# Designing a minibinder against an Actinomycetes nuclear transport factor 2 family protein

A tyrosine at the very end of the chain is the most distinctive residue of this site on a nuclear transport factor 2 family protein from Actinomycetes. Around it lie a partly hydrophobic strand, a helix and several loops bearing acidic side chains. The binder is an 80-residue minibinder that approaches the site with two helices. All structures and binding changes described here are computational predictions, and none has been observed experimentally.

Target sequence: MTDRSAVEDLANRYSLAYDTADLDGIEAAFTEDATFSMKIAGNDPMSFGPRAAIMDLMRNSLSSQTDQRRHVNSNLIVEGTEDGVTRTKHYLTLLATEDGQISLLSAGLYSAEIVEEGGTLRFRKLHLDLDKAY

Starting binder sequence: EEEEEEEEREVKSEIRFLIFMIRQLIRQIRRLAKRIVRAANEGDEEAFDEVAERLIEVARNLAVAFRELFEALRELRERQ

Co-folded model of the target and the binder:
């Protein structure tokens, strides 16, 4: 069974990397063939892949921000591992700080497929359901 | 045919993300506009200059995002 602590660390390293504009850290969280997808309530789903396309998305997103984001991960469930692929779910609480004000931008549910590469865990698939656009 | 459907889905995803980014950029312009008015009212020259530079940068990013959106929309039309 995949180590729960290692799964939590992957999710937290990914979120910290984004929140600190650490592009190398974001890239390291995904396999080369990874997909990242989003479904924002009231909108059609979006999907990006492979990793190079995910990195283009992240660069564009980070370059347009004027706030400090905090992607807070919680409520992790490790659903199981089959054929080397671990499936998980966890919550997102998304906060932002700008001009001295902290606001709740959105909340959501991450669903992931995680694999081991070279002794480290990486997302092969990461899907985010967001409750609200921002 | 499967490859063409995959490419169409990718273009649609790009369009949706660009619309999402444009909405964020417009909200940031609104927030920065409030800050620059406040800085002007308080006589805070340093804050005024900082926000003005940031507003110009966000406006440039918005123009790029619109250009990319129009290109993606043209590509989608050609695939239809």
């Amino acid at each position: 069974m995949t180590d729960r602590s290692a799964v939590e660390d992957l999710a937290n390293r990914y979120s910290l990397a984004y929140d600190t504009a650490d592009l190398d850290g974001i890239e390291a969280a995904f396999t080369e063939d990874a997909t990242f997808s989003m479904k924002i309530a009231g909108n059609d789903p979006m999907s990006f892949g492979p990793r190079a396309a995910i990195m283009d998305l992240m660069r564009n997103s980070l370059s347009s921000q004027t706030d400090q984001r905090r992607h807070v991960n919680s409520n992790l469930i490790v659903e199981g591992t089959e054929d080397g692929v671990t499936r998980t779910k966890h919550y997102l609480t998304l906060l932002a700080t700008e001009d001295g004000q902290i606001s709740l931008l959105s909340a959501g549910l991450y669903s992931a497929e995680i694999v081991e590469e070279g002794g480290t865990l990486r997302f092969r698939k990461l899907h985010l359901d967001l409750d609200k656009a921002y | 045919e499967e490859e063409e459907e995959e490419e169409e889905r990718e273009v649609k995803s790009e369009i949706r993300f660009l619309i999402f980014m444009i909405r964020q950029l417009i909200r940031q312009i609104r927030r920065l506009a409030k800050r620059i008015v406040r800085a002007a009212n308080e006589g805070d020259e340093e804050a005024f200059d900082e926000v003005a530079e940031r507003l110009i940068e966000v406006a440039r990013n918005l123009a790029v995002a619109f250009r990319e959106l129009f290109e993606a929309l043209r590509e989608l039309r050609e695939r239809q």

At the start, the binder's first helix supplies most of the interface. Its S13 and F17 lie against target M46 and F48, its F20, Q24 and R27 meet the terminal Y134, and its R31 and R35 pair with target E98 and D99. The second helix reaches target residues S63 to T66 through R54 and N61. Replacements are always in the binder, and each trial is compared with the best design so far, called the working design.

## Trial 1: E10N and Q28R

The combined E10N and Q28R change is predicted to help binding. In the first helix, E10 only grazes target G49, whereas the shorter, neutral asparagine hydrogen-bonds to its backbone. Further along, Q28 bonds to the backbone of target S64 and rests against Q65 and T66. Arginine instead hydrogen-bonds to T66 and forms salt bridges with D67 and E98, although it approaches the target's positive R69.

Elsewhere, binder E6 gains contact with target G49, while binder R16 loses its salt bridge to target D44. Either replacement could account for the gain, and both enter the working design.

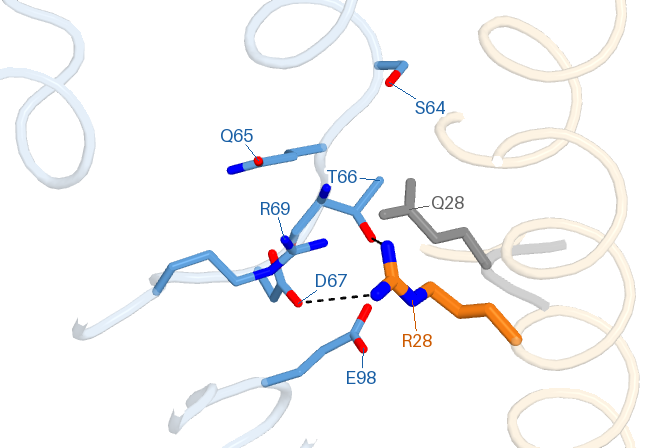
Q28R is shown with target S64, Q65, T66, D67, R69 and E98, with the old side chain gray, the new one orange and the target's residues blue. Throughout, dashed lines are the polar contacts of just the one model drawn; the text goes by what most predictions agree on, which may be fewer bonds.

## Trial 2: E50Y

Under E50Y, the modelled interface becomes neither stronger nor weaker. The second-helix glutamate has no lasting contact, while tyrosine leans against target D99 and hydrogen-bonds to it. Meanwhile, D99 gains a salt bridge with binder R28 and loses one with binder R54. This exchange of partners may leave little net benefit, and the replacement is not kept.

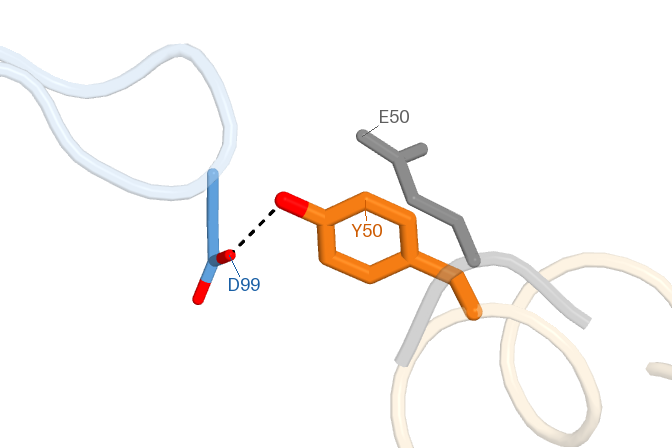
E50Y is shown with target D99.

## Trial 3: E6T, E14F and F17M

The variant carrying E6T, E14F and F17M shows essentially unchanged predicted binding. In the first helix, threonine loosens the contact that E6 makes with target G49. Phenylalanine at 14 settles against target N60, which glutamate only brushes. Methionine at 17 preserves the hydrophobic contacts with target M38, M46 and L57 but no longer reaches S61. Small gains and losses may cancel, and the working design stands.

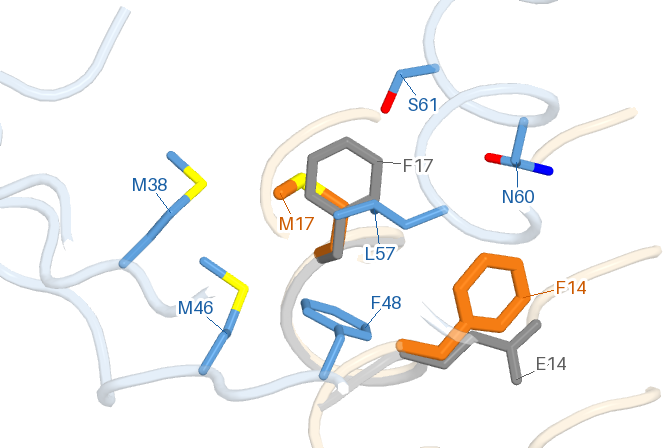
F17M and E14F are shown with target M38, M46, F48, L57, N60 and S61.

## Trial 4: N61I

The computed affinity of the N61I variant comes out ahead of the working design. In the second helix, N61 touches target S64 and hydrogen-bonds to its backbone. Isoleucine keeps the contact but cannot form the bond, so the contacts alone do not explain the gain. A nonpolar side chain may cost less to bury here, and isoleucine also suits a helix better than asparagine does. N61I is carried forward.

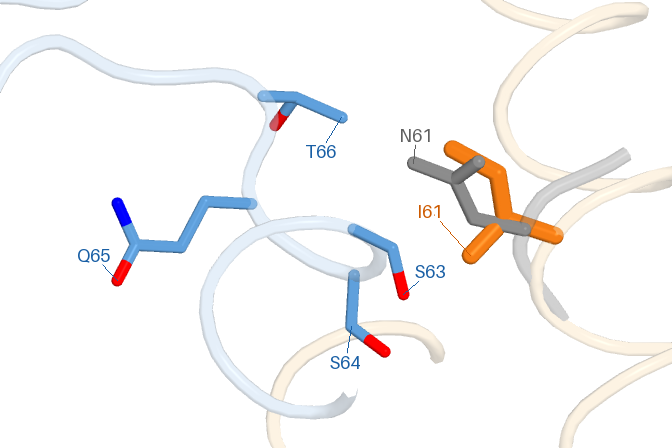
N61I is shown with target S63, S64, Q65 and T66.

## Trial 5: F17Y and R54K

Together, F17Y and R54K are predicted to be neutral for binding. Tyrosine retains the ring's contacts with target M46, L57 and S61, and its hydroxyl adds a hydrogen bond to S61. Lysine preserves the salt bridge from position 54 to target D99. The new bond brings no evident advantage, perhaps because it merely replaces bonds to water. Neither replacement is adopted.

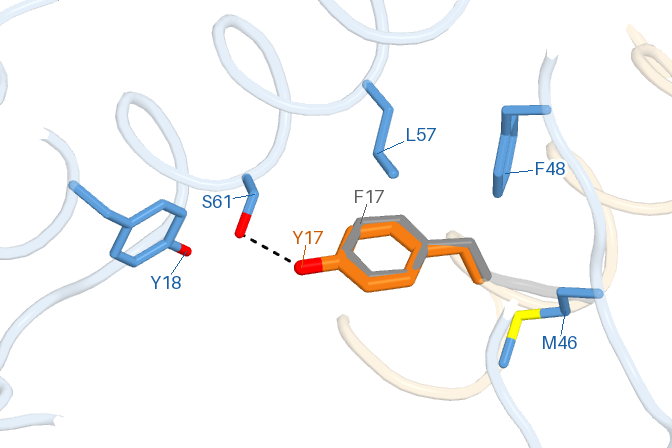
F17Y is shown with target Y18, M46, F48, L57 and S61.

## Trial 6: F20L

With F20L, the interface is expected to stay about as strong as before. The first-helix phenylalanine lies against target I40, A133 and Y134, while the smaller leucine rests on M46 instead. Binder R35 also loses some contact with target D99. The aromatic ring appears dispensable, but removing it offers no gain, so F20 remains.

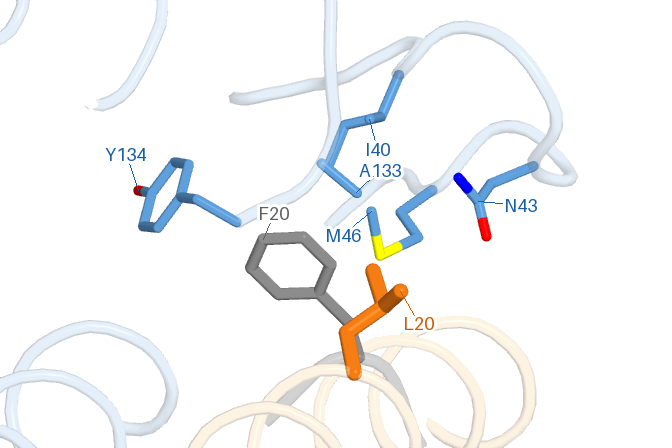
F20L is shown with target I40, N43, M46, A133 and Y134.

## Trial 7: N10E and Q24W

The N10E and Q24W variant shows reduced binding in the prediction. Restoring glutamate at 10 removes the hydrogen bond to the target's G49 backbone, and binder E6 loses its contact there too. Q24 bonds to target R69 and touches Y134. Tryptophan gives up the R69 bond, spreads across Q65, D67 and Y134, and bonds to the Y134 backbone.

The loss at G49 is a plausible cause, although a bulky ring among polar residues could also contribute. Both replacements are discarded.

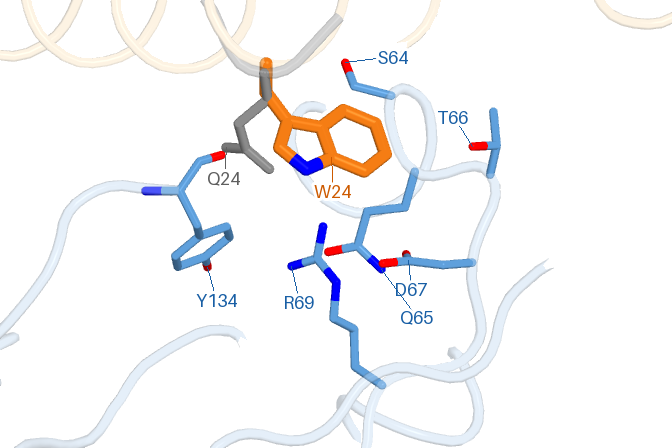
Q24W is shown with target S64, Q65, T66, D67, R69 and Y134.

## Trial 8: E68R

Set against the working design, E68R comes out ahead in predicted affinity. The second-helix glutamate scarcely reaches target N60. Arginine lies against that residue and hydrogen-bonds to both N60 and S63. Its greater reach and its hydrogen-bond donors probably suit this polar face of the target helix. E68R joins the working design.

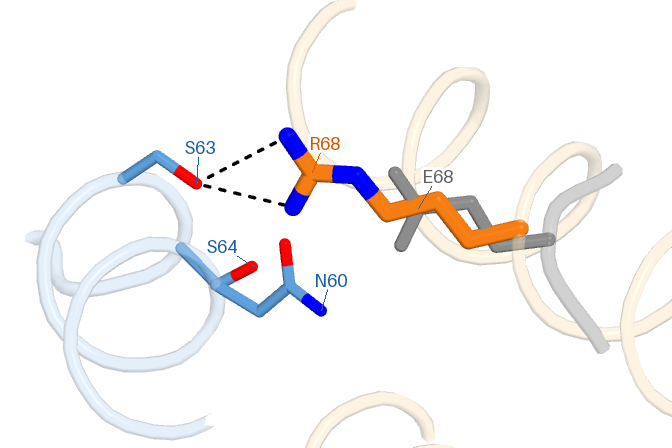
E68R is shown with target N60, S63 and S64.

## Trial 9: N10D and L32F

The N10D and L32F change is predicted to hurt binding severely. Aspartate resembles asparagine in size but lacks its amide donor, and the bond to target G49 gives way to faint contact with S47 and G49. Binder E6 and R9 lose their contacts with the same target segment. At position 32, leucine has no stable partner and phenylalanine merely skims target E98 and D99.

The disruption around position 10 seems the likelier cause, though this pair cannot establish it. Neither replacement is kept.

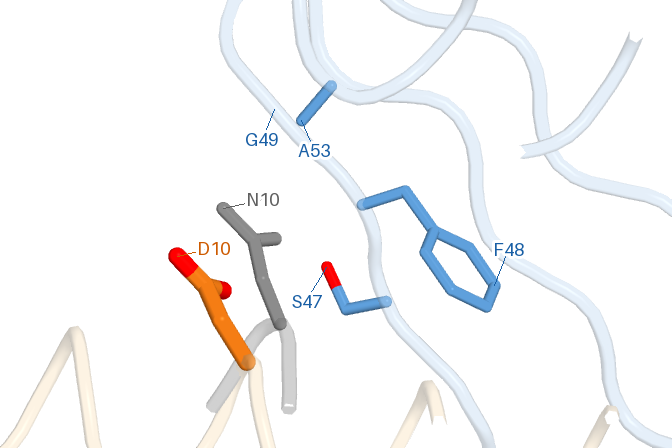
N10D is shown with target S47, F48, G49 and A53.

## Trial 10: E6V, N10Y and R54S

Under E6V, N10Y and R54S, the modelled interface becomes much weaker. Valine at 6 loses touch with target G49. Tyrosine at 10 covers target S47, F48 and G49 but forfeits the backbone hydrogen bond. Serine at 54 makes no lasting contact, whereas arginine bonds to the backbone of target T66. Each replacement removes an interaction, so the loss cannot be assigned to any one of them, and all are dropped.

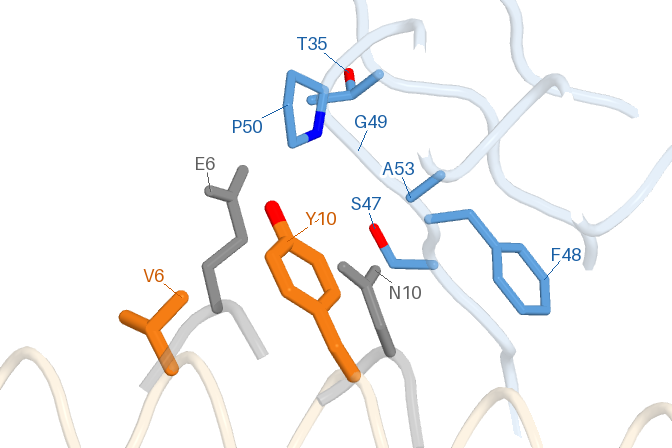
N10Y and E6V are shown with target T35, S47, F48, G49, P50 and A53.

## Trial 11: N10H

The N10H variant shows greatly reduced predicted binding. Histidine fails to reproduce the bond to the target's G49 backbone and only grazes S47 and G49, while binder E6 and R9 again lose their contacts. This trial isolates position 10 and shows that changing it is enough to cause a large computed loss. The compact amide of asparagine probably helps seat this end of the helix, and N10 stays.

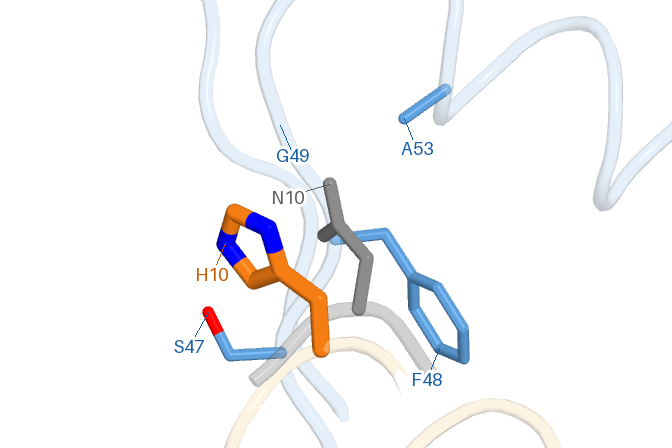
N10H is shown with target S47, F48, G49 and A53.

## Trial 12: F17W and R28T

The computed affinity of the F17W and R28T variant comes out even with the working design. Tryptophan keeps the contacts with target M46, L57 and S61 and extends to M38. Threonine gives up the salt bridges from R28 to target E98 and D99 and rests against T66, as binder V58 now does. Either the added packing offsets the lost charge pairs or neither matters much. The pair is not retained.

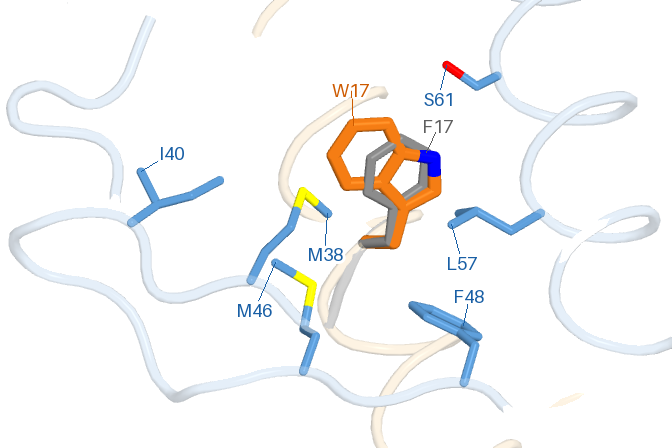
F17W is shown with target M38, I40, M46, F48, L57 and S61.

## Trial 13: Q24R and E57R

The Q24R and E57R change is expected to help binding. At this stage Q24 simply rests against target Y134. Arginine keeps that contact, bonds to the Y134 backbone, reaches L105 and forms a salt bridge with D67, despite lying near the target's R69.

Position 57, in the second helix, makes no lasting contact before or after. The contacts point toward R24, but the charge reversal at 57 could also favor an acidic target at longer range. Both are carried forward.

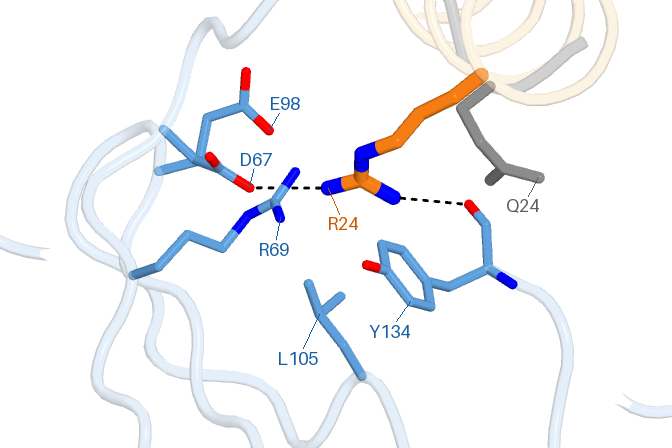
Q24R is shown with target D67, R69, E98, L105 and Y134.

## Trial 14: N10Q and E14D

With N10Q and E14D, the predicted interface becomes weaker. Glutamine preserves the bond to the target's G49 backbone and adds contact with F48, yet binder E6 and R9 lose their hold on G49 and S47. Aspartate at 14 just brushes target F48, while glutamate brushes N60 as well.

The bond alone may therefore be insufficient, with the longer amide displacing the helix. Aspartate is also a poor helix former and may share responsibility. The working design is unchanged.

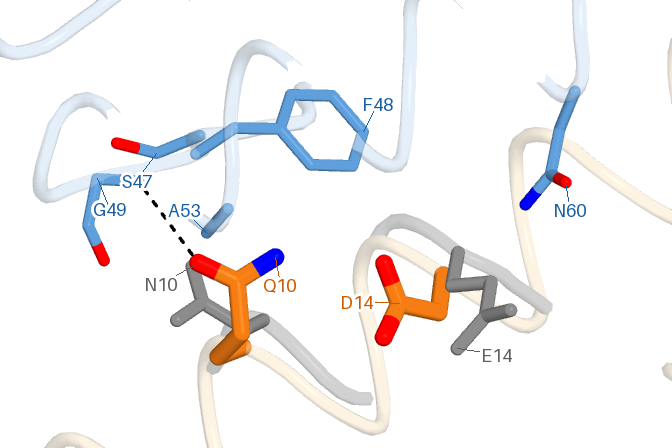
N10Q and E14D are shown with target S47, F48, G49, A53 and N60.

## Trial 15: F20L

On the updated working design, F20L shows unchanged predicted binding. Leucine exchanges the ring's contacts with target I40, A133 and Y134 for glancing ones with I40, N43, M46 and A133. Since it finds no firm substitute this time, the ring's packing probably contributes little. F20 is nevertheless retained.

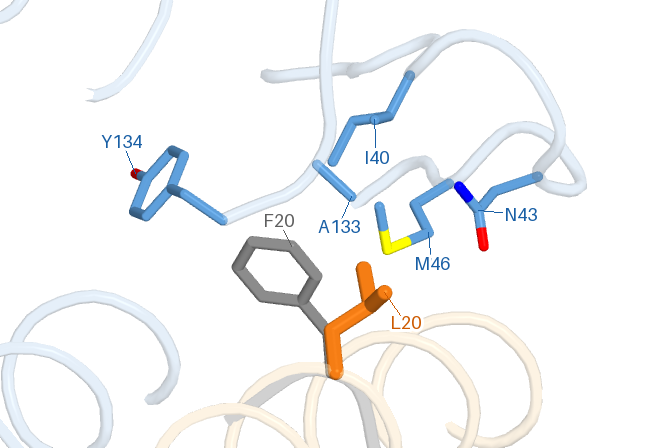
F20L is shown with target I40, N43, M46, A133 and Y134.

## Trial 16: E14M, R16L and E50Y

The variant with E14M, R16L and E50Y comes out ahead in modelled affinity. Where E14 makes only marginal contact, methionine fits against target F48, D56, L57 and N60. Leucine at 16 keeps the contacts with target D44 and M46 but loses arginine's bond to the P45 backbone. Tyrosine at 50 again touches and bonds to target D99, and binder R54 gains a bond to the T66 backbone and a salt bridge with E98.

A flexible nonpolar side chain beside F48 and L57, replacing a negative charge near D56, is a plausible source of the gain. E50Y was neutral alone in an earlier design, but the individual contributions here remain unresolved. All three enter the working design.

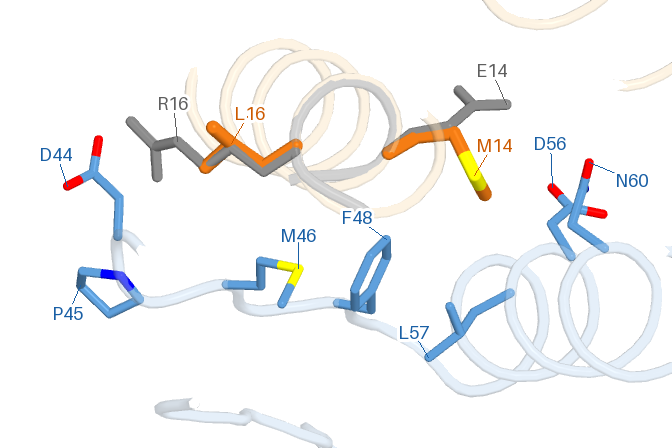
R16L and E14M are shown with target D44, P45, M46, F48, D56, L57 and N60.

## Trial 17: R77A

The R77A change is predicted to be neutral for binding. Neither side chain holds a contact with the target from this position near the end of the second helix. Binder R54 loses its bond to the target's T66 backbone without evident cost. The replacement is not adopted.

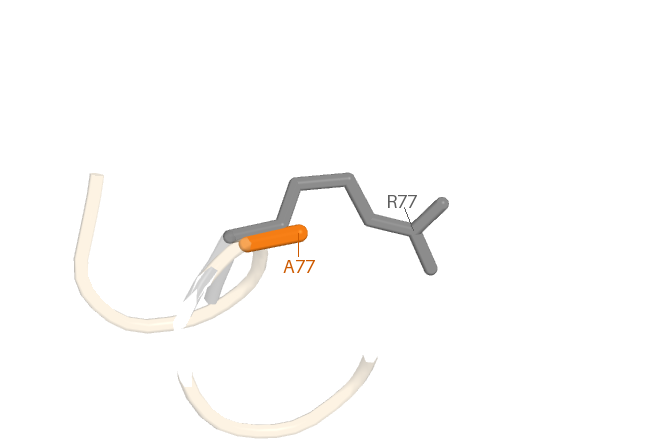
R77A is shown with no target residue close enough to be drawn.

## Trial 18: F20L

Under F20L, the computed interface again becomes neither stronger nor weaker. Leucine leaves target I40, A133 and Y134 and settles against N43, while binder R68 loses its packing against target N60. The same outcome with differing leucine contacts suggests a permissive position, and the working design keeps F20.

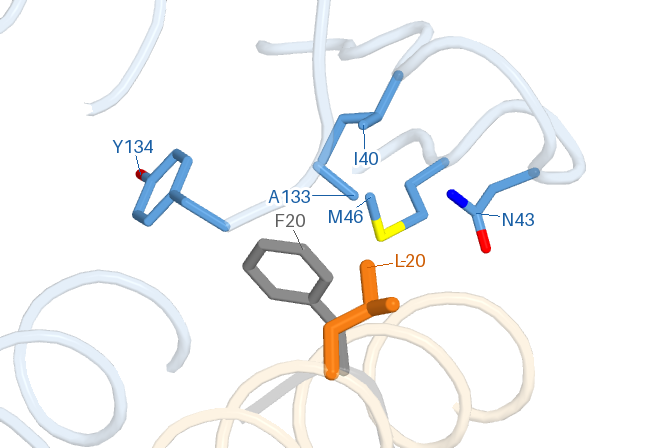
F20L is shown with target I40, N43, M46, A133 and Y134.

## The final design

The best design is the one from trial 16, which carries E10N, E14M, R16L, Q24R, Q28R, E50Y, E57R, N61I and E68R. It is predicted to bind far better than the starting design, and its interface is modelled with confidence.

Final binder sequence: EEEEEEEERNVKSMILFLIFMIRRLIRRIRRLAKRIVRAANEGDEEAFDYVAERLIRVARILAVAFRRLFEALRELRERQ

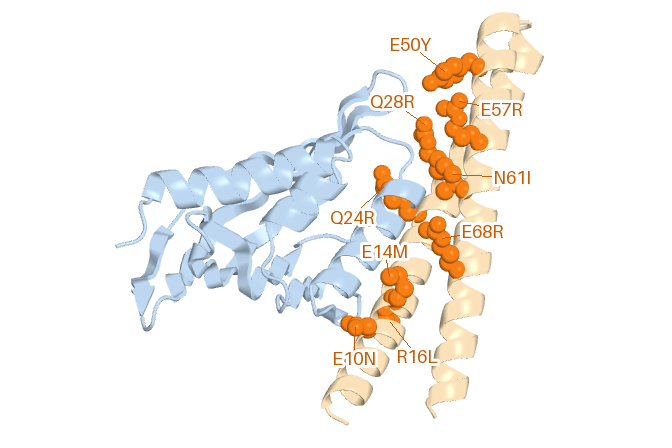
The whole final complex is shown with the target pale blue, the binder pale orange and the side chains that differ from the start as orange spheres.

## What the target wants from a binder

The predictions most clearly favor asparagine at binder position 10, bonded to the target's G49 backbone and flanked by contacts from binder E6, R9 and S13. Every variant that replaces it, whether with an acid, a ring or a longer amide, fares worse, although only histidine is tested alone.

The middle of the first helix favors nonpolar side chains against target M46, F48 and L57. Methionine at 14 and leucine at 16 belong to a favorable combination. Position 17 accepts methionine or any of the aromatic residues tried, each alongside other replacements, and position 20 accepts leucine as readily as phenylalanine.

Near target D67, E98, D99 and Y134, the favored design presents arginines at 24, 27, 28, 35 and 54, together with tyrosine at 50. None is individually shown to be essential, and R28 can be replaced without predicted loss when F17W accompanies the change. The second helix has direct support for isoleucine at 61 against target S64 and arginine at 68 beside N60 and S63.

The predictions argue against disturbing the fit around target G49, and against judging a replacement by its added contacts alone, since a larger ring or a new hydrogen bond often brings no computed gain.